The target is a DUF5082 domain-containing protein from Shouchella.

Target sequence: MSDLQSVIQSMREVQQRLDNSSKTIFGLAKAKAESEKAYKIALRQEILTLKAAGHPATLILELAKGNEKIASLRLDRDIARETYKAGLDAMNNLRTEASLLQSILRWQNDMGS

Starting binder sequence: SDFEDRFEVLLHIARFIRKKAEEKGLSEEVREFAKKVLEKIEREKKRFFEENGDLVEFNRIKIELLPLLIKAKGMIKKEAAQ

In silico complex, binder last:
């Protein structure tokens, strides 16, 4: 495969990945929002349970976050946050890559070969 | 692997740039820079797979390498227009 044909094929692959990533990033954003909601709701309920049980106000948050179910939901939220960030970074890199490839192909056309 | 194909995109760009610098007989500075960028991509690819890199590490590598490729292309375009 010629060097120019390789660049053209790379542009096609990058464009396809950009098209696919739009759907992926939407799903990651939704998963991030759902995990945040689940954690916040559960944490609030645990805080209220600890208050009703008479635990000192200064310790309630630490006790709630130490609960196994709450800690698991916090981990799920942290994972979803980092996954979403990685998806955004990947998309931004793909956009830069596509711009570079397009610039190379335009430059090659301007020179006539 | 999927990352293998993704590195090939960077390598195709770097190889094209290096070859154009050599074909046009540009300055040693430009040819050497294009060569060094290609060599850096090959080293980062090797290290990435040896260390079982993930998407986060791959993103970081691309953030570092893409500006170098853009610079190399710009240097060639500038000298070729003279």
């Amino acid at each position: 495969m010629s060097d120019l044909q390789s660049v053209i094929q790379s542009m096609r692959e990058v464009q396809q990945r950009l098209d696919n990533s739009s759907k992926t990033i939407f799903g990651l954003a939704k998963a991030k929002a759902e995990s945040e909601k689940a954690y916040k709701i559960a944490l609030r309920q645990e805080i209220l349970t600890l208050k009703a049980a008479g635990h000192p106000a200064t310790l309630i948050l630490e006790l709630a976050k130490g609960n196994e179910k709450i800690a698991s939901l916090r981990l799920d939220r942290d994972i979803a946050r980092e996954t979403y960030k990685a998806g955004l970074d990947a998309m931004n890199n793909l956009r830069t890559e596509a711009s570079l490839l397009q610039s190379i192909l335009r430059w090659q056309n301007d020179m006539g070969s | 692997s999927d990352f293998e194909d993704r590195f090939e995109v960077l390598l195709h760009i770097a190889r094209f740039i290096r070859k154009k610098a050599e074909e046009k007989g540009l300055s040693e500075e430009v040819r050497e820079f294009a060569k060094k960028v290609l060599e850096k991509i090959e080293r980062e690819k090797k290290r990435f797979f040896e260390e079982n890199g993930d998407l986060v590490e791959f993103n970081r590598i691309k953030i570092e390498l893409l500006p170098l490729l853009i610079k190399a292309k710009g240097m060639i375009k500038k000298e070729a227009a003279q």

Every structure and binding outcome here comes from a prediction model, and none has been measured.

Q: The binder's V56, in its third helix, grazes the target's A86. Can you tell me whether V56T damages the interface?

A: Yes, predicted binding suffers badly, and the model cannot place the binder reliably. Threonine is more polar than valine, but so light a contact hardly explains the loss. The starting design remains the parent sequence.

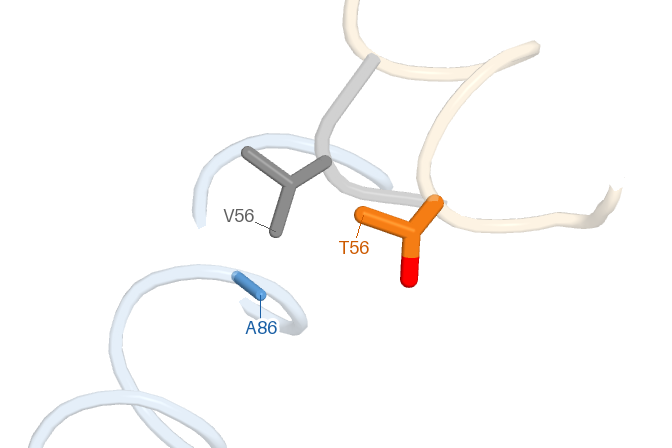
V56T near the target's A86, with the old side chain in gray, the new one in orange and target residues in blue. Throughout, dashed lines are the polar contacts of just the one model drawn; the text goes by what most predictions agree on, which may be fewer bonds.

Q: In the binder's first helix, H12 rests against target S6 and hydrogen-bonds to target S10, while F16 nestles among target D3, L4, V7, I104 and W107. How does a design with H12R and F16Y bind compared with the parent sequence?

A: It is predicted to bind far more weakly, with no dependable arrangement on the target. Arginine is longer and more charged than histidine, and tyrosine adds a hydroxyl, but this design cannot separate their effects.

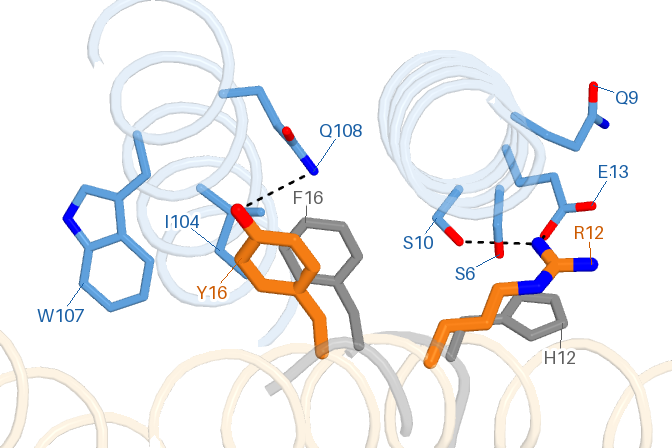
H12R and F16Y with target S6, S10, I104, W107 and Q108.

Q: The binder's L66, in the third helix, lies against target T96 and E97. For binding, is L66M an upgrade or a downgrade?

A: A steep downgrade in the prediction, leaving the binder's position uncertain. Both side chains are hydrophobic, so the branched shape of leucine may fill this spot better than flexible methionine.

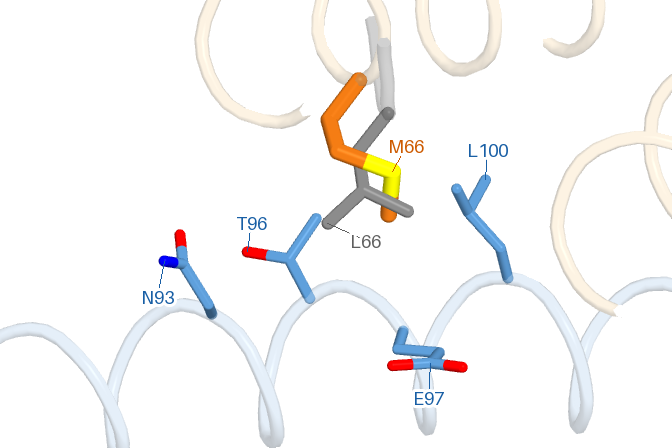
L66M with target N93, T96, E97 and L100.

Q: Return to the binder's F16, whose ring touches target L4, V7, I104 and W107 as well as D3. Is it true that F16L would leave binding unaffected?

A: No, predicted binding drops sharply, and no trustworthy complex emerges. Leucine is probably too small to span this largely hydrophobic patch as an aromatic ring does.

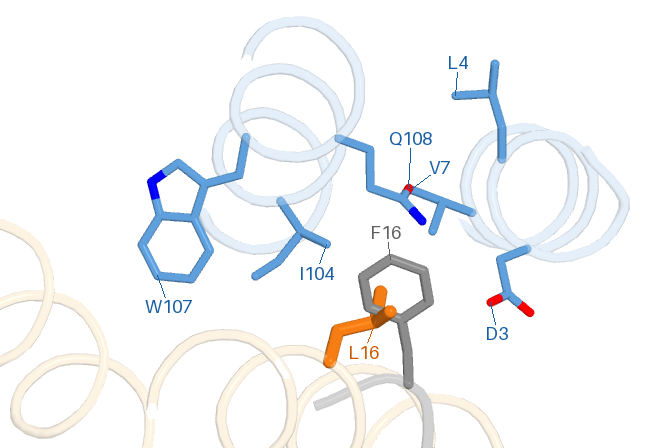
F16L with target D3, L4, V7, I104 and W107.

Q: The binder's I63, in the third helix, just brushes target N93. Does I63L raise binding?

A: It doesn't; it lowers predicted binding. Leucine brushes N93 in the same way, while the binder's distant F16 loses contact with target L4. That suggests a small shift of the binder, though the local contacts offer no cause.

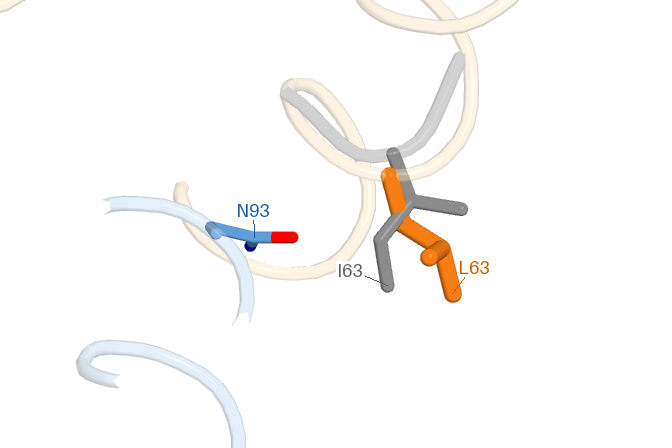
I63L beside target N93.

Q: The binder's V9, in the first helix, sits against target S10 and V14, and its I70, in the third, against target L100. Does a design with V9K and I70R lose affinity?

A: Yes, much of the predicted affinity is lost, along with any clear placement. Both mutations put long, charged side chains where compact hydrophobic ones meet the target, and either could be responsible.

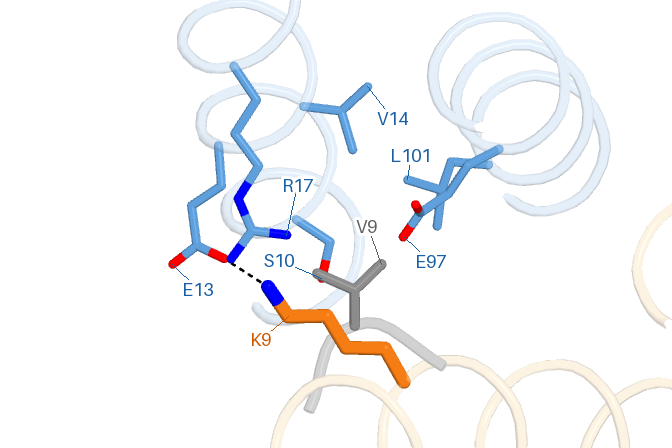
V9K with target S10, V14, R17 and E97.

Q: The binder's N59, in the third helix, lies against target D89 and A90 and makes hydrogen bonds involving the backbone with target A86 and N93. Does N59F, combined with F16L at the hydrophobic patch, damage the interface?

A: Yes, binding likely suffers greatly, and the model settles on no convincing complex. Phenylalanine cannot hydrogen-bond as asparagine does, but F16L alone already costs heavily, so we learn little about N59.

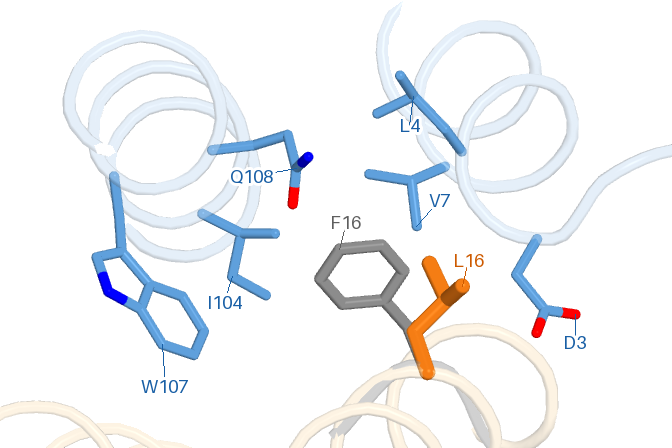
F16L, laid onto the earlier design's pose, with target L4, V7, I104 and W107.

Q: Now V9A and I63V shorten the binder residues that lie against target S10 and V14 and brush target N93, respectively. How does this design compare with the parent sequence?

A: Its computed binding is far weaker, and its docking is unresolved. Alanine may leave a gap beside target V14, though the mutation at 63 could also contribute.

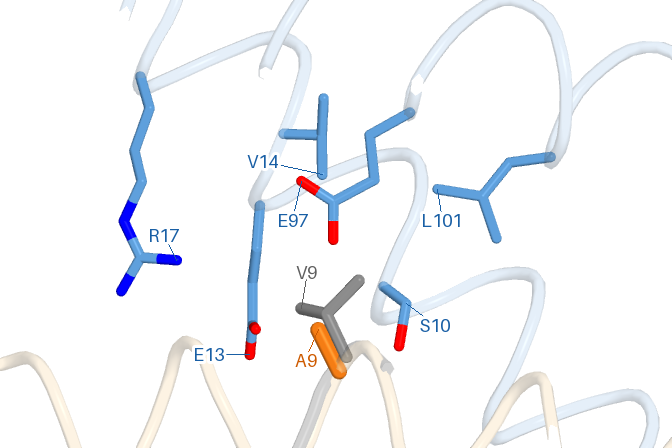
V9A, laid onto the earlier design's pose, with target S10, V14 and L101.

Q: In the third helix, the binder's K62 touches target N93 and forms a salt bridge with target E97, while K77 skims target W107. Is K62D with K77L an upgrade or a downgrade?

A: A large predicted downgrade, with no reliable bound structure. Aspartate would face E97 with a like charge, a plausible source of repulsion, but K77L is not tested separately.

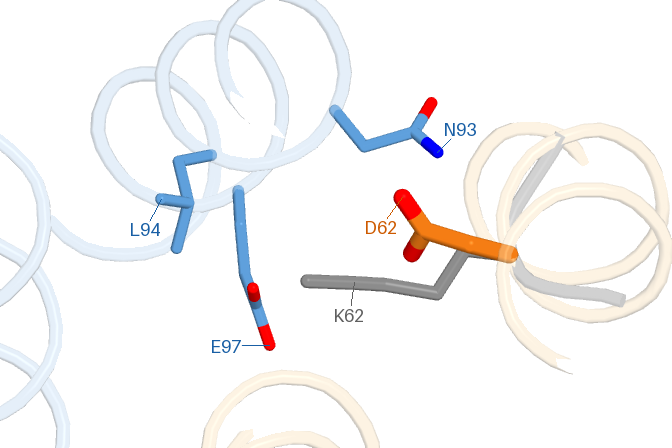
K62D, laid onto the earlier design's pose, with target N93, L94 and E97.

Q: The binder's R6, in the first helix, lies against target R17 despite their shared positive charge. Would R6K leave binding unaffected?

A: No, predicted binding falls steeply, and the binder's placement becomes doubtful. The charge is unchanged, so shape may matter: the flat ends of two arginines can stack, which lysine cannot imitate.

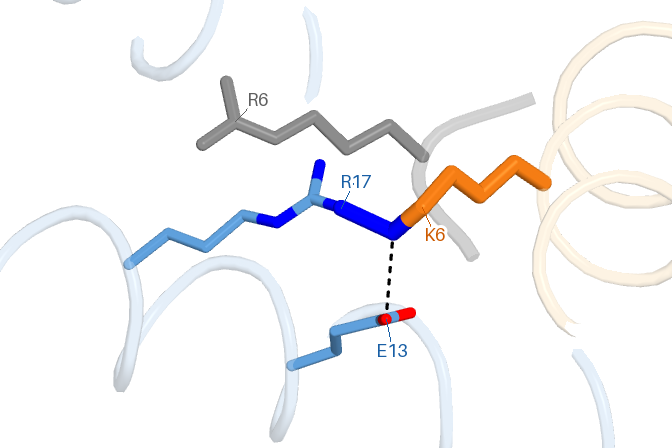
R6K with target E13 and R17.

Q: The binder's H12 meets target S6 and hydrogen-bonds to target S10, and its L55, in the third helix, rests on target A86. Do H12Y and L55Y together raise binding?

A: They don't; predicted binding goes down. Y12 gives up the bond to S10, bonds to the backbone of target D3, and touches target S6, V7 and I104. Y55 only grazes A86.

Elsewhere, binder F16 trades target D3 and L4 for Q108, binder V9 loses target V14, and binder I63 and I70 gain target D89 and T96, respectively. The bulkier rings may nudge the binder out of its original fit.

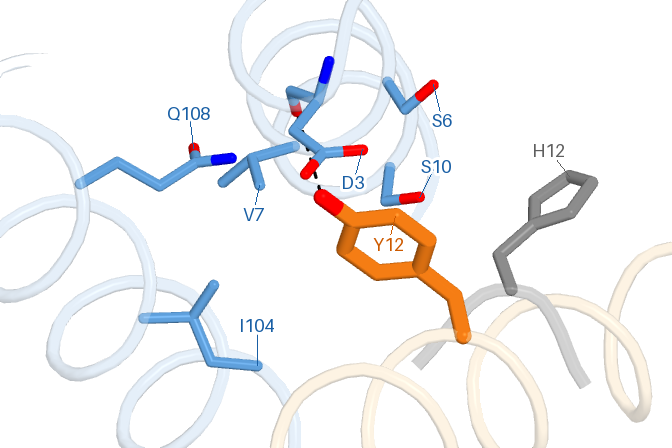
H12Y with target D3, S6, V7, S10 and I104.

Q: The binder's I63 and K77 make only glancing contact with target N93 and W107, respectively. Does a design with I63K and K77E lose affinity?

A: No, it gains predicted affinity and becomes the parent sequence. E77 lies against W107 and hydrogen-bonds to it, while K63 only skims target D89 and N93. Binder I17 also reaches W107, although binder K20 loses its hydrogen bond to target Q108.

Glutamate can accept a bond from the tryptophan ring's NH, and lysine may suit the acidic D89 nearby. Either could help, and the credit cannot be divided.

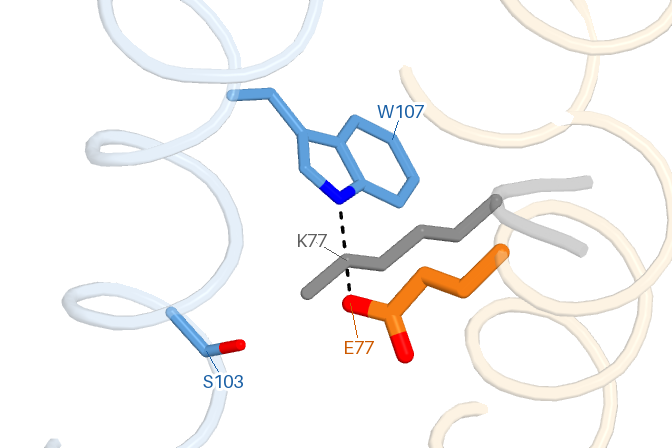
K77E with target S103 and W107.

Q: In the first helix of this new parent sequence, I13 contacts target L100, L101 and I104, and F16 covers the neighboring hydrophobic patch. Do I13V and F16L damage the interface?

A: Yes, predicted binding suffers severely. V13 keeps L100 and L101 but loses I104, and L16 holds only target D3. Binder V9 and I70 also lose target V14 and L100, respectively. The smaller side chains appear to leave the hydrophobic center underfilled.

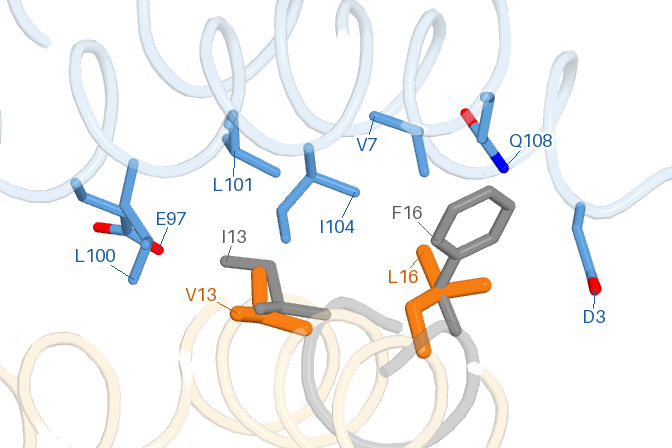
I13V and F16L with target D3, V7, L100, L101 and I104.

Q: The binder's D2, in a loop before the first helix, forms a salt bridge with target R17, which binder R6 also touches. How does a design with D2N and R6Y compare with the parent sequence?

A: It is expected to bind much more weakly, and the model finds no firm position for it. Asparagine removes the charge behind the salt bridge and tyrosine removes the arginine pairing, so either may be at fault.

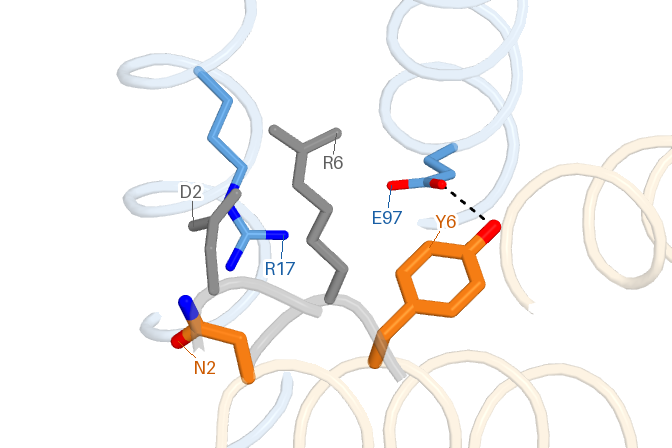
D2N and R6Y with target R17 and E97.

Q: Take I13V alone, at the binder position touching target L100, L101 and I104. Is it an upgrade or a downgrade?

A: A major downgrade in predicted binding, with the complex left uncertain. Valine is just one carbon smaller, so this hydrophobic cluster seems to need the full reach of isoleucine.

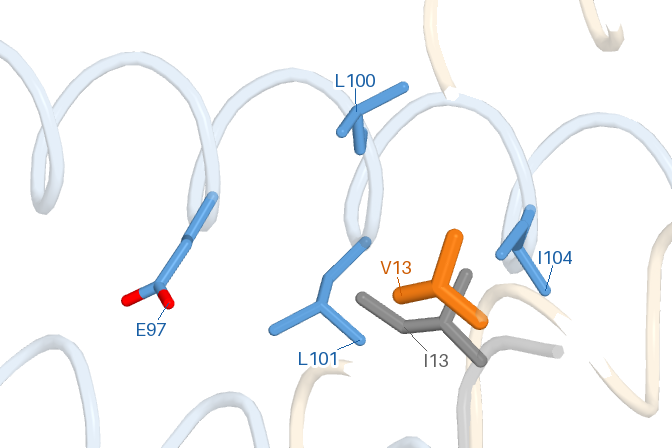
I13V with target E97, L100, L101 and I104.

Q: The binder's R6 lies against target R17, and its V56 grazes target A86. Is it true that R6W with V56M would leave binding unaffected?

A: No, computed binding drops a long way, and no credible placement remains. Tryptophan could in principle stack on an arginine, yet every design that replaces R6 has fared poorly. So has the other design that replaces V56, which leaves the blame open.

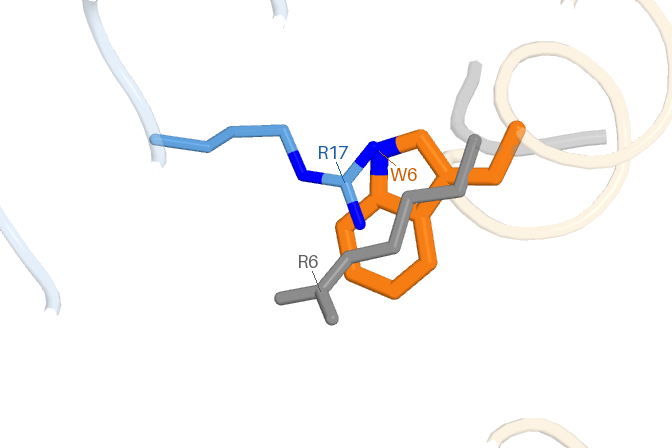
R6W beside target R17.

Q: Near the end of the third helix, the binder's A80 lightly touches target M111. Does A80V raise binding?

A: It doesn't; predicted binding is about flat, and the parent sequence is kept. Valine makes no lasting contact with the target, so its extra bulk probably goes unused at this edge.

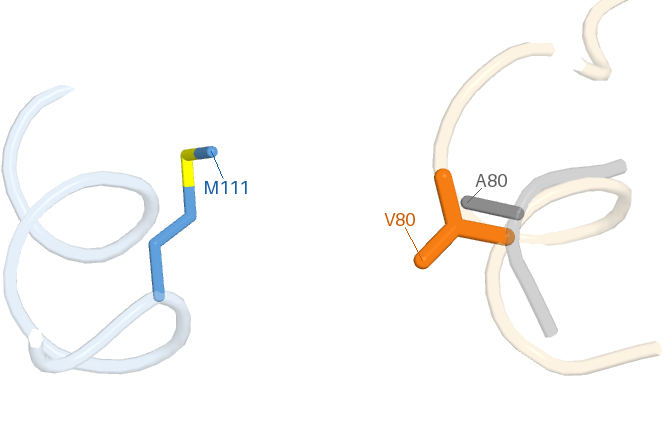
A80V near target M111.

Q: The binder's L10, in the first helix, brushes target E97. Its K73, in the third, hydrogen-bonds to target S103 and lies along target I104 and W107. Does a design with L10K and K73T lose affinity?

A: Yes, predicted affinity falls heavily, and the binding arrangement is unclear. Threonine is probably too short to replace lysine's contacts, while a charge at position 10 could disturb the binder's own packing. Neither mutation is isolated.

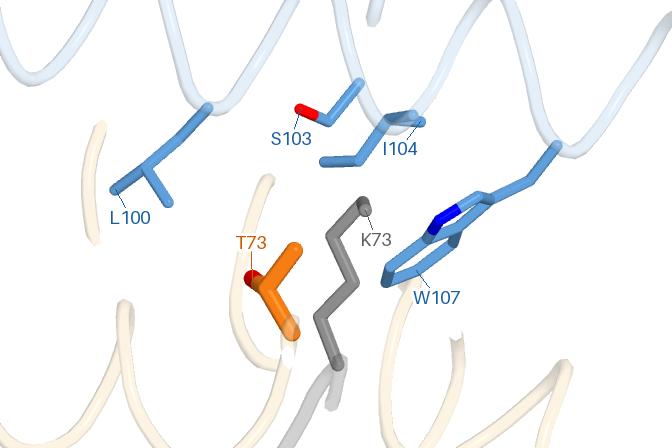
K73T with target L100, S103, I104 and W107.

Q: The binder's F16 sits among target D3, L4, V7, I104 and W107. Does F16Y on its own damage the interface of the current parent sequence?

A: No, it likely benefits binding, and it is carried forward. Y16 keeps all those contacts and adds a hydrogen bond to target Q108, while binder K20 gains contact with target M111. The ring seems to preserve the packing as its hydroxyl finds a polar partner.

This points to H12R as the trouble in the earlier pairing, although the parent sequence has changed since then.

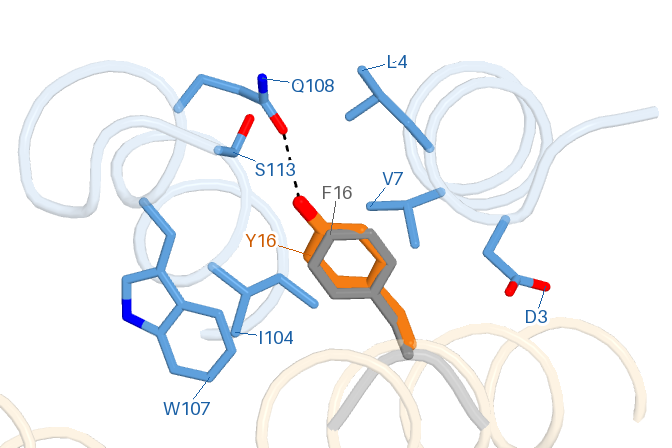
F16Y with target D3, L4, V7, I104, W107 and Q108.

That design, carrying F16Y, I63K and K77E, is the best overall. It is predicted to bind far better than the starting design, with a confidently modelled interface.

Final binder sequence: SDFEDRFEVLLHIARYIRKKAEEKGLSEEVREFAKKVLEKIEREKKRFFEENGDLVEFNRIKKELLPLLIKAKGMIEKEAAQ

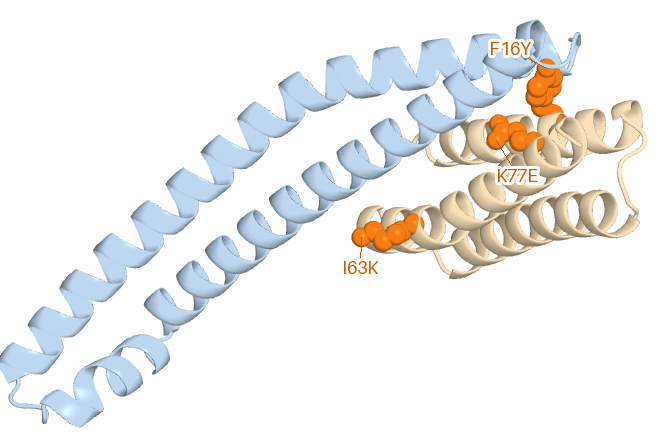
The final complex, with the target in pale blue, the binder in pale orange and side chains that differ from the start as orange spheres.

So what does this target want? The predictions favor a binder whose first and third helices fully cover the hydrophobic surface formed by target L4, V7, L100, L101, I104 and W107. That calls for isoleucine at binder position 13 and an aromatic ring at 16, preferably tyrosine to reach target Q108. They also favor keeping leucine at 66, arginine at 6 and valine at 56, the last for reasons the contacts leave unexplained.

The evidence around this center comes from paired mutations and is less certain. It favors hydrophobic V9, L55 and I70 on the binder, with polar side chains matched to their partners: binder D2 to target R17, H12 to target S10, N59 to the target backbone, K62 to target E97 and K73 to target S103. Binder E77, bonding to target W107, is favored together with K63.

The predictions argue against shrinking the central side chains, putting charges on hydrophobic contacts or facing target E97 with an acid. Even conservative swaps deserve caution, since several of the largest predicted losses come from replacing a residue with its closest chemical relative.